The target is a 2'-5' RNA ligase family protein from Haloglomus: MPAYSLNVPVPSDVARLAAGLATECLTAEPREHHTMVLKRLGEAEDYRRLIGEVRDLLEGTGPIPARVEGVDTFEAPPSGQAPVAYLDVHSPGLMAVHEACCDIVDPFGQVLEGDEYEPHVTIARGGDAGQLRGRDAGPIDWEIERIDVWDAYHENVVESISLT

The starting design is a 71-residue minibinder: GPKYSPKDPLFVKKFYEKWRELKAQMEKMGIELTKKEEKELKKEMVKMMYRGNEEARKRFEKKVEEVIARR

The two are predicted to dock like this:
């Protein structure tokens, strides 16, 4: 597993929407910490240098519009329990940032990067998570104003990059 | 066409202008895109706009033709 990633915080109403949908499942494992992965950075010893390159890339970008609308599933996720139910996120700006980040750190296989990248907010996985496929959700619009550097091992934010 | 950058404050506006043009073309052909097809085409359109080179444009055009061919 990559140790560090760039993550997008989600607003509280998006998190509550995901949490609420998860309670409709009987056997699925709910996601408790809602976030969106932008790009995995890996276990690089000098991740601070990578963060510097990302800050330069993002300089002047400004807030990025995002919209949650609908629920879909990954039936064959690259790892972990299947299926994965998620809030579908529409953000061409975030997708462009992901593409640009792939110029800094090559896309990783087995984790939905590069050609496979789809912005999303995980709701629940395994068990009866598939019942959520196609469920109405949202729309919720917001502007992404911050990118967090996430430490997957300690499960915390170690730095943030402002888009304002 | 010119290369787009995530730093371009108009990237999203330009994306939706191009997207509307594509949707209008599909409508003229009587094609209603599925959600999956919209995701595929939006992803390729972003890549085409960001990369701005002939290879990216050809890849996008090929995806459009594949979607049309499914009819």
């Amino acid at each position: 597993m990559p140790a560090y990633s760039l993550n997008v915080p989600v607003p509280s109403d998006v998190a509550r929407l995901a949490a609420g949908l998860a309670t409709e499942c009987l056997t699925a494992e709910p996601r408790e910490h809602h976030t969106m992965v932008l790009k995995r950075l890996g276990e690089a010893e000098d991740y601070r240098r990578l963060i510097g390159e990302v800050r330069d890339l993002l300089e002047g970008t400004g807030p990025i519009p995002a919209r949650v609308e609908g629920v879909d599933t990954f039936e064959a996720p690259p790892s972990g329990q299947a299926p994965v139910a998620y809030l579908d996120v529409h953000s061409p700006g975030l997708m462009a940032v992901h593409e640009a980040c792939c110029d800094i750190v090559d896309p990783f296989g087995q984790v939905l990067e590069g050609d496979e990248y789809e912005p999303h907010v995980t709701i629940a996985r395994g068990g009866d998570a598939g019942q959520l496929r196609g469920r109405d959700a949202g729309p919720i619009d917001w502007e992404i104003e911050r990118i967090d550097v996430w430490d997957a091992y300690h499960e915390n934010v170690v730095e943030s990059i402002s888009l304002t | 066409g010119p290369k787009y950058s995530p730093k371009d404050p108009l990237f999203v506006k330009k994306f939706y202008e191009k997207w509307r043009e594509l949707k209008a073309q599909m409508e003229k052909m009587g094609i209603e895109l599925t959600k999956k097809e919209e995701k595929e085409l939006k992803k390729e359109m972003v890549k085409m706009m960001y990369r701005g080179n002939e290879e990216a444009r050809k890849r996008f055009e090929k995806k459009v033709e594949e979607v049309i061919a499914r009819r």

The site on the target has a largely nonpolar center (P92, M95, A96) bordered by acidic residues, including D72, D88, E99, D103, D115 and E118. The binder meets it mainly with an N-terminal loop and two helices. Every structure and binding outcome here is a computed prediction, not a measurement.

## Mutant 1: V46L

Binder V46, in helix 2, packs against target P92, M95 and A96. One would expect V46L to bind far more weakly than the running best, the starting design. No reliable pose emerges, perhaps because leucine is too long for the space.

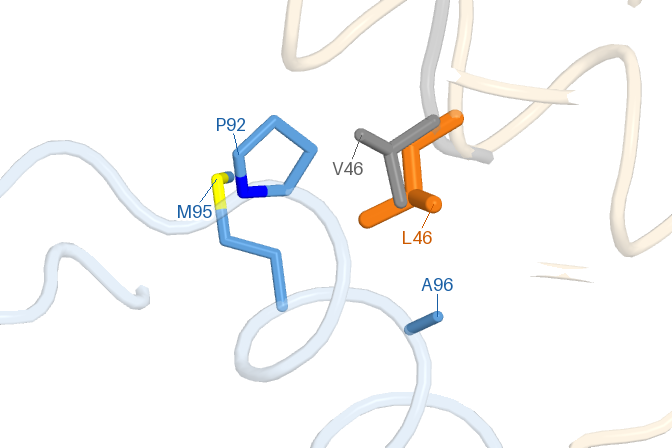
V46L beside target P92, M95 and A96, with the old side chain gray, the new one orange and target residues blue. Throughout, dashed lines are the polar contacts of just the one model drawn; only those that persist from model to model count as bonds in the text.

## Mutant 2: K43R

Binder K43, in helix 2, touches target M95, hydrogen-bonds to the D115 backbone and pairs with E118. With K43R, predicted binding is about as strong as in the running best. Arginine keeps these partners and adds target E116 and the Y117 backbone, but binder V12 loses target P65, possibly offsetting the additions.

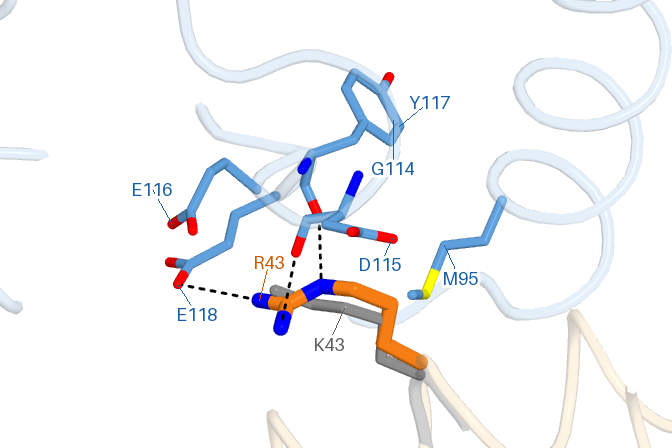
K43R with target M95 and G114 through E118.

## Mutant 3: Y16H and Y50F

Binder Y16 (helix 1) rests on target P92, while Y50 (helix 2) lies against E99 and A100 and hydrogen-bonds to D103. The pair brings a large predicted loss of affinity. H16 trades P92 for a hydrogen bond to target H90, and F50, lacking the hydroxyl, keeps only its packing. Either change could be responsible.

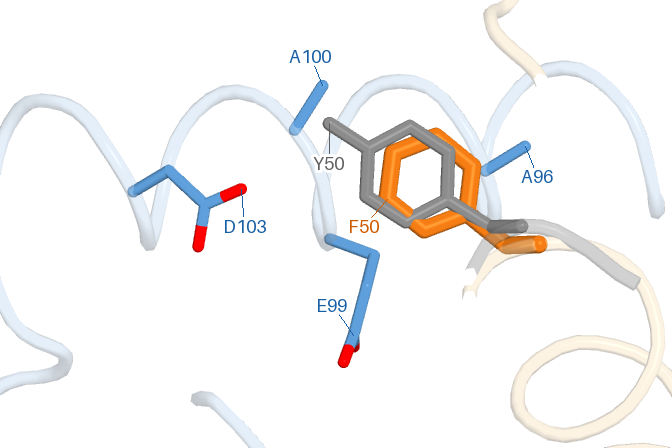
Y50F with target A96, E99, A100 and D103.

## Mutant 4: P6E and Y50V

Binder P6, in the loop, contacts target A96, V97 and A100, the last shared with Y50. This mutant is expected to bind much more weakly than the running best. Its pose is uncertain; a charge against nonpolar residues and the missing aromatic ring are both plausible causes.

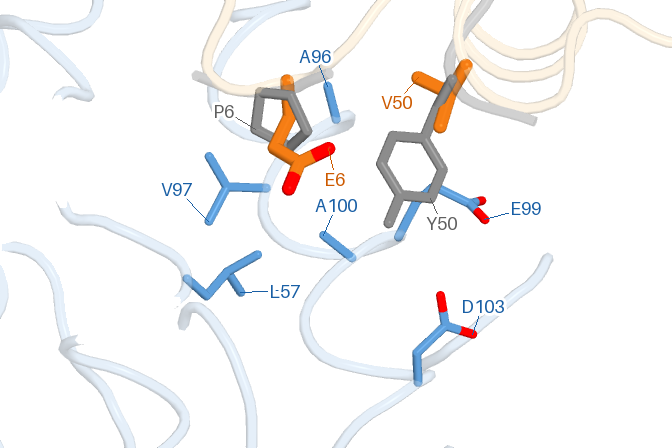
P6E and Y50V with target L57, A96, V97, E99, A100 and D103.

## Mutant 5: K42R

Binder K42, in helix 2, only grazes target H90. In K42R, the modelled bond with the target is about as strong as in the running best. Arginine settles against H90 and binder K35 pairs with target D72, but these contacts apparently add little.

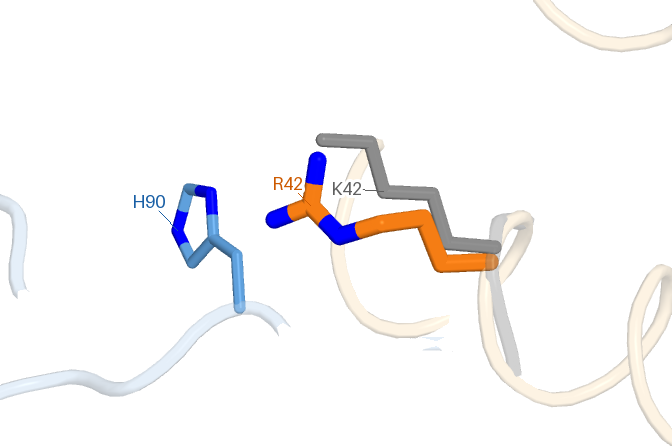
K42R beside target H90.

## Mutant 6: V46A

This change shrinks the binder valine facing target P92, M95 and A96. Predicted affinity falls steeply. The pose is unreliable, and alanine probably leaves the nonpolar center underfilled.

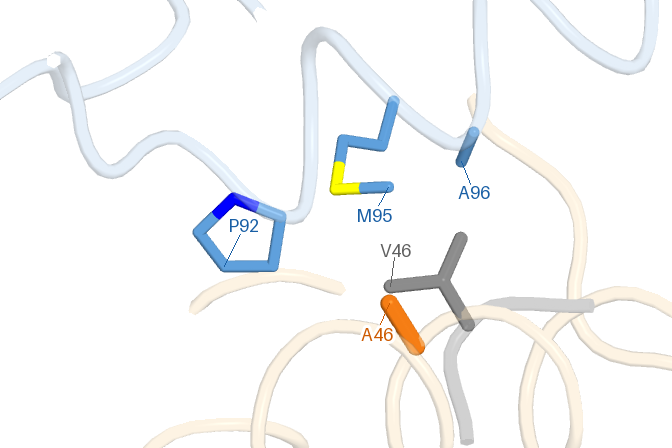
V46A with target P92, M95 and A96.

## Mutant 7: V12M and K43R

Binder V12, in helix 1, touches target P65, and K43 contacts M95, D115 and E118. One would expect this pair to bind more weakly than the running best. M12 reaches target P92 as well as P65, while R43 keeps lysine's partners. Since K43R alone is neutral, suspicion falls on methionine's length, though the contacts show no clear defect.

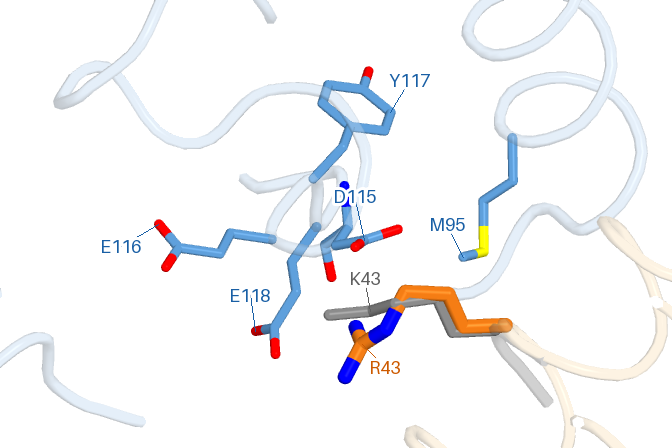
K43R with target M95 and D115 through E118.

## Mutant 8: K42N

Binder K42, barely in reach of target H90, becomes a shorter, uncharged residue. Computed binding roughly matches the running best. Asparagine also just brushes H90, to which binder Y16 now hydrogen-bonds. Position 42 seems peripheral, needing no positive charge.

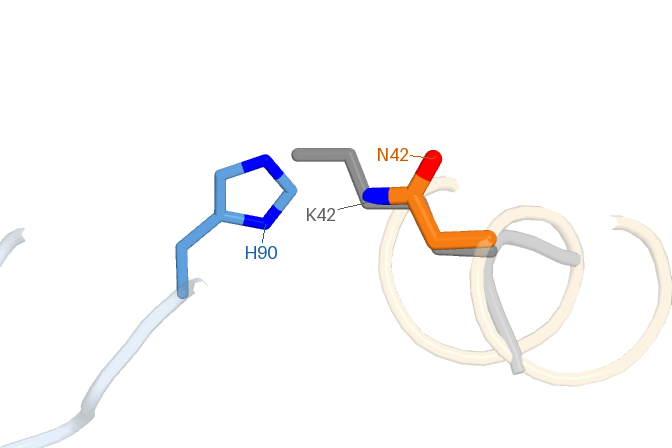
K42N beside target H90.

## Mutant 9: V46M

A long, flexible side chain replaces the binder valine against target P92, M95 and A96. The prediction is a large affinity loss. No trustworthy pose is found. With leucine, alanine and methionine all faring poorly, this spot appears to need valine's size and branched shape.

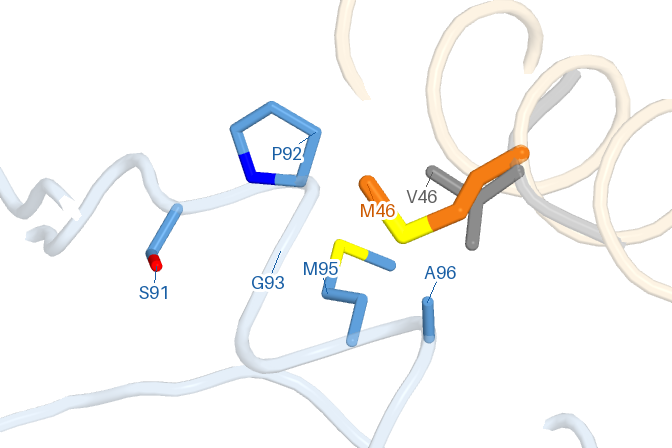
V46M laid onto the earlier design's pose, with target S91, P92, G93, M95 and A96.

## Mutant 10: K39N

Binder K39, in helix 2, forms salt bridges with target D72, D88 and E118. K39N is expected to bind far less tightly than the running best. Asparagine scarcely reaches E118, and binder P6 loses target A100. Binder K35 picks up D72, but apparently cannot replace a positive charge within the acidic cluster.

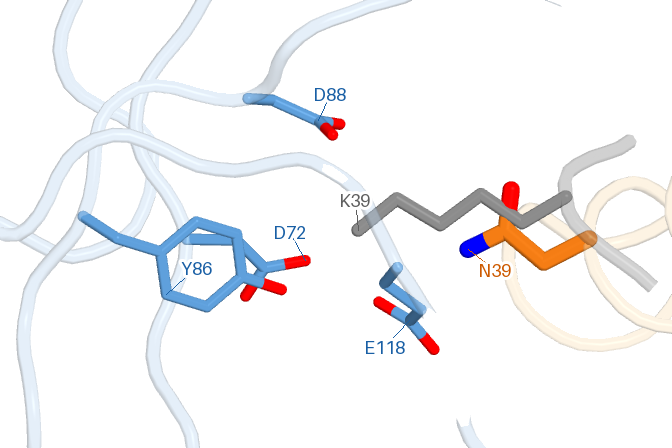
K39N with target D72, Y86, D88 and E118.

## Mutant 11: K39L

Leucine replaces the binder lysine that bridges target D72, D88 and E118. The modelled bond is much weaker than in the running best. The pose is unresolved; a nonpolar side chain presumably leaves these carboxylates without a partner.

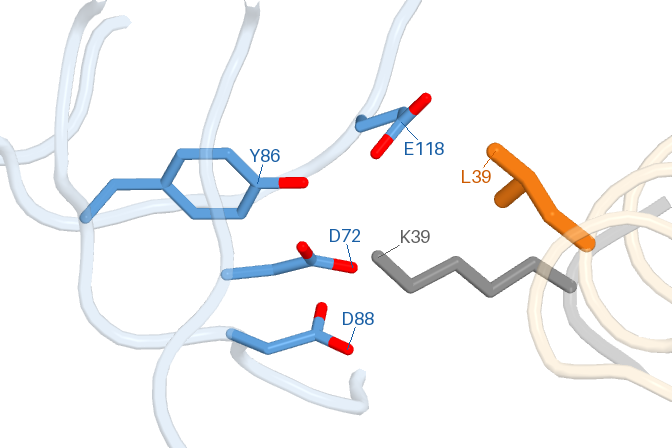
K39L with target D72, Y86, D88 and E118.

## Mutant 12: K7D

Binder K7, in the loop, lies against target L57 and E59 and hydrogen-bonds to the D56 backbone. K7D gives a large predicted drop in affinity. Aspartate makes no lasting contact, probably being too short and repelled by this acidic stretch. New contacts from binder Y16 and K42 to target H90 do not compensate.

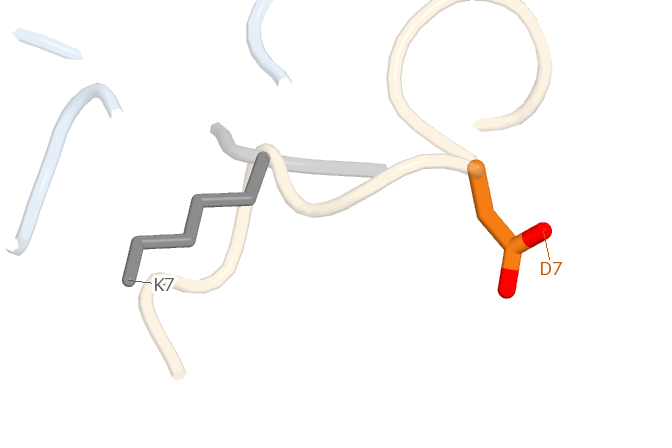
K7D, with the old binder laid onto the new pose and no target residue close enough to draw.

## Mutant 13: K39E and R59H

Binder K39 pairs with target D72, D88 and E118, and binder R59, in helix 3, with D115. One would expect far weaker binding than from the running best. No dependable pose emerges. Glutamate probably repels the acidic cluster, consistent with the other position 39 mutants, but the effect of R59H cannot be separated.

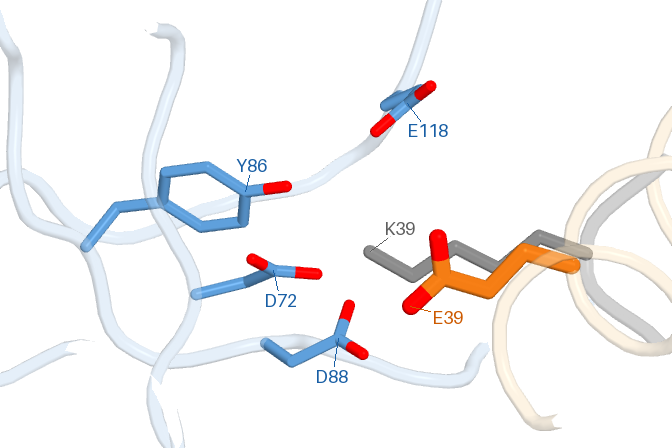
K39E laid onto the earlier design's pose, with target D72, Y86, D88 and E118.

## Mutant 14: P6I and K43R

Binder P6 sits against target A96, V97 and A100, and K43 against M95, D115 and E118. Together the changes give a stronger predicted bond, and both are carried forward in the new running best. I6 packs against target L57 and A96, while R43 adds a hydrogen bond to the Y117 backbone. K43R alone is neutral and P6I is untested alone, so the credit stays with the pair.

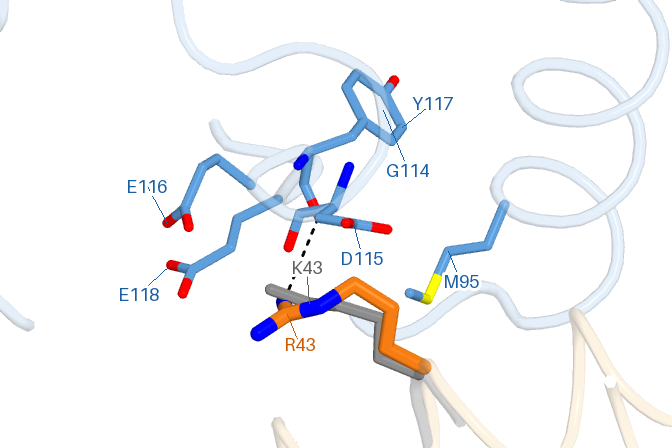
K43R with target M95 and G114 through E118.

## Mutant 15: L10N

Binder L10, in the loop, has no persistent target contact. L10N brings a predicted affinity gain and joins the running best. Asparagine makes no lasting contact either, so the interface does not explain the result; a polar residue may simply suit the loop.

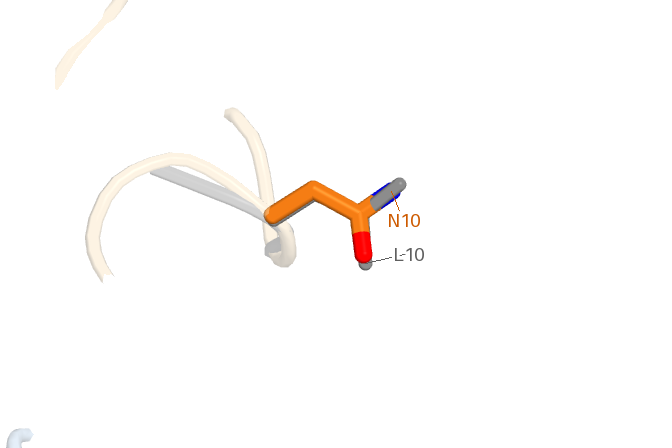
L10N, with no target residue close enough to draw.

## Mutant 16: I6P

Binder I6, now touching target L57, A96 and A100, reverts to proline. Expected binding is about as tight as for the running best, which keeps I6. Proline contacts target A96 and V97. Binder Y4 gains target T61, I64 and the G93 backbone, while binder K7 loses D56 and E59. The loop seems to have comparable arrangements, so isoleucine is not clearly superior.

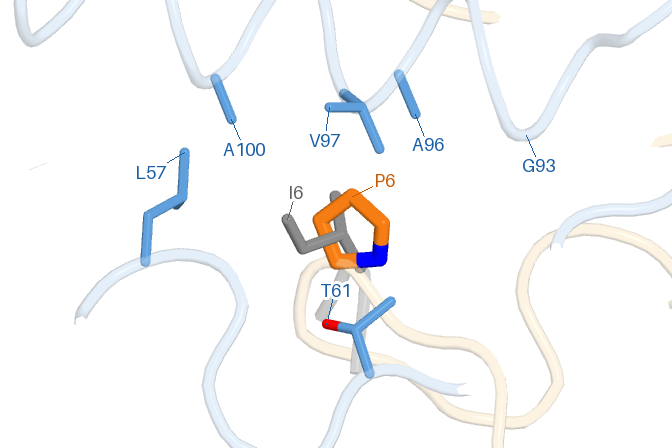
I6P with target L57, T61, G93, A96, V97 and A100.

## Mutant 17: V12D

In the running best, binder V12 only skims target P65, P92 and G93. V12D strengthens the modelled bond and is carried forward. Aspartate packs against both prolines and hydrogen-bonds to the G93 backbone, and binder F11 gains P92 and G93. A short hydrogen-bond acceptor may fit here better than methionine. The gain comes despite lost hydrogen bonds from binder K7 to target D56 and binder Y50 to target D103.

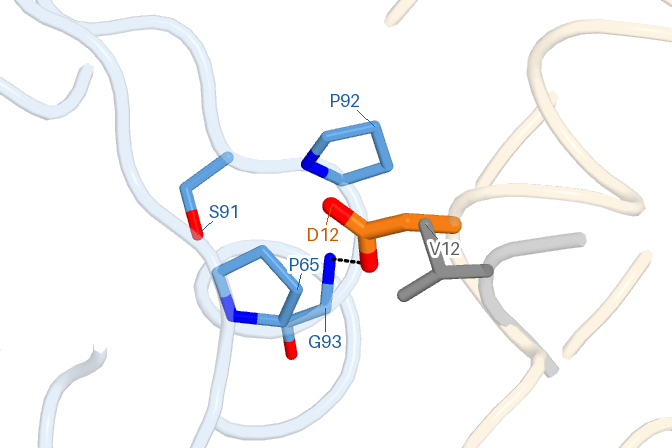
V12D with target P65, S91, P92 and G93.

## Mutant 18: R51S

Binder R51, in helix 2, lies along target E99 and forms salt bridges with E99 and D103. Predicted affinity drops with R51S, so arginine stays. Serine loses steady contact, and the missing charge pairs probably outweigh the regained contacts of binder I6 with target A100 and binder Y50 with target D103.

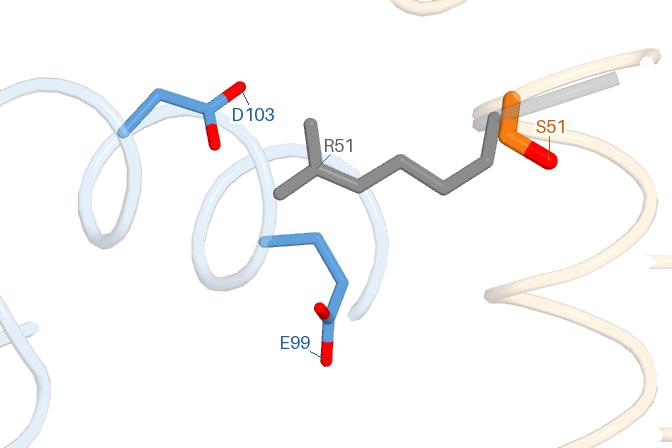
R51S with target E99 and D103.

## What the target wants

The best design carries P6I, L10N, V12D and K43R. It has a confidently modelled interface and is predicted to bind far more tightly than the start.

Final sequence: GPKYSIKDPNFDKKFYEKWRELKAQMEKMGIELTKKEEKELKREMVKMMYRGNEEARKRFEKKVEEVIARR

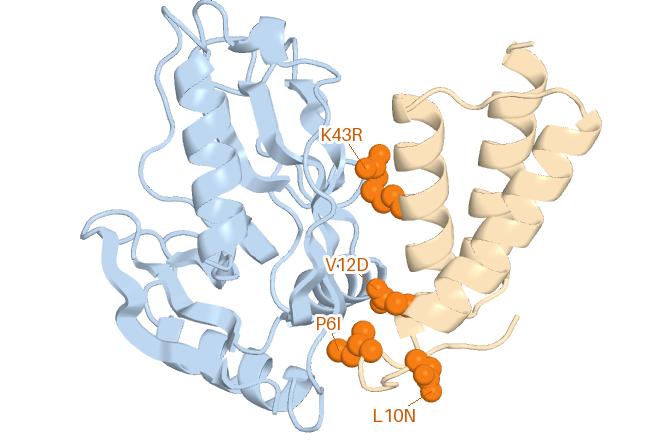
The whole final complex, with the target pale blue, the binder pale orange and side chains that differ from the start as orange spheres.

The predictions favor a closely fitted nonpolar center: binder V46 against target P92, M95 and A96, with F11, F15 and Y16 around P92 and Y50 over E99 and A100. Around it they favor long, positive side chains: binder K39 for target D72, D88 and E118, R51 for E99 and D103, and K7 beside E59. Binder R43 and K47 also pair with the acidic rim.

On the binder, aspartate at 12 is favored for reaching the target's G93 backbone, as is asparagine at 10, for unclear reasons. Position 6 accepts isoleucine or proline, and 42 tolerates lysine, arginine or asparagine. The predictions argue against resizing V46, removing the charge at 39 or 51, or placing an acid at 7. Methionine at 12 and replacements of Y16 or Y50 also look unfavorable, although these are tested only in pairs.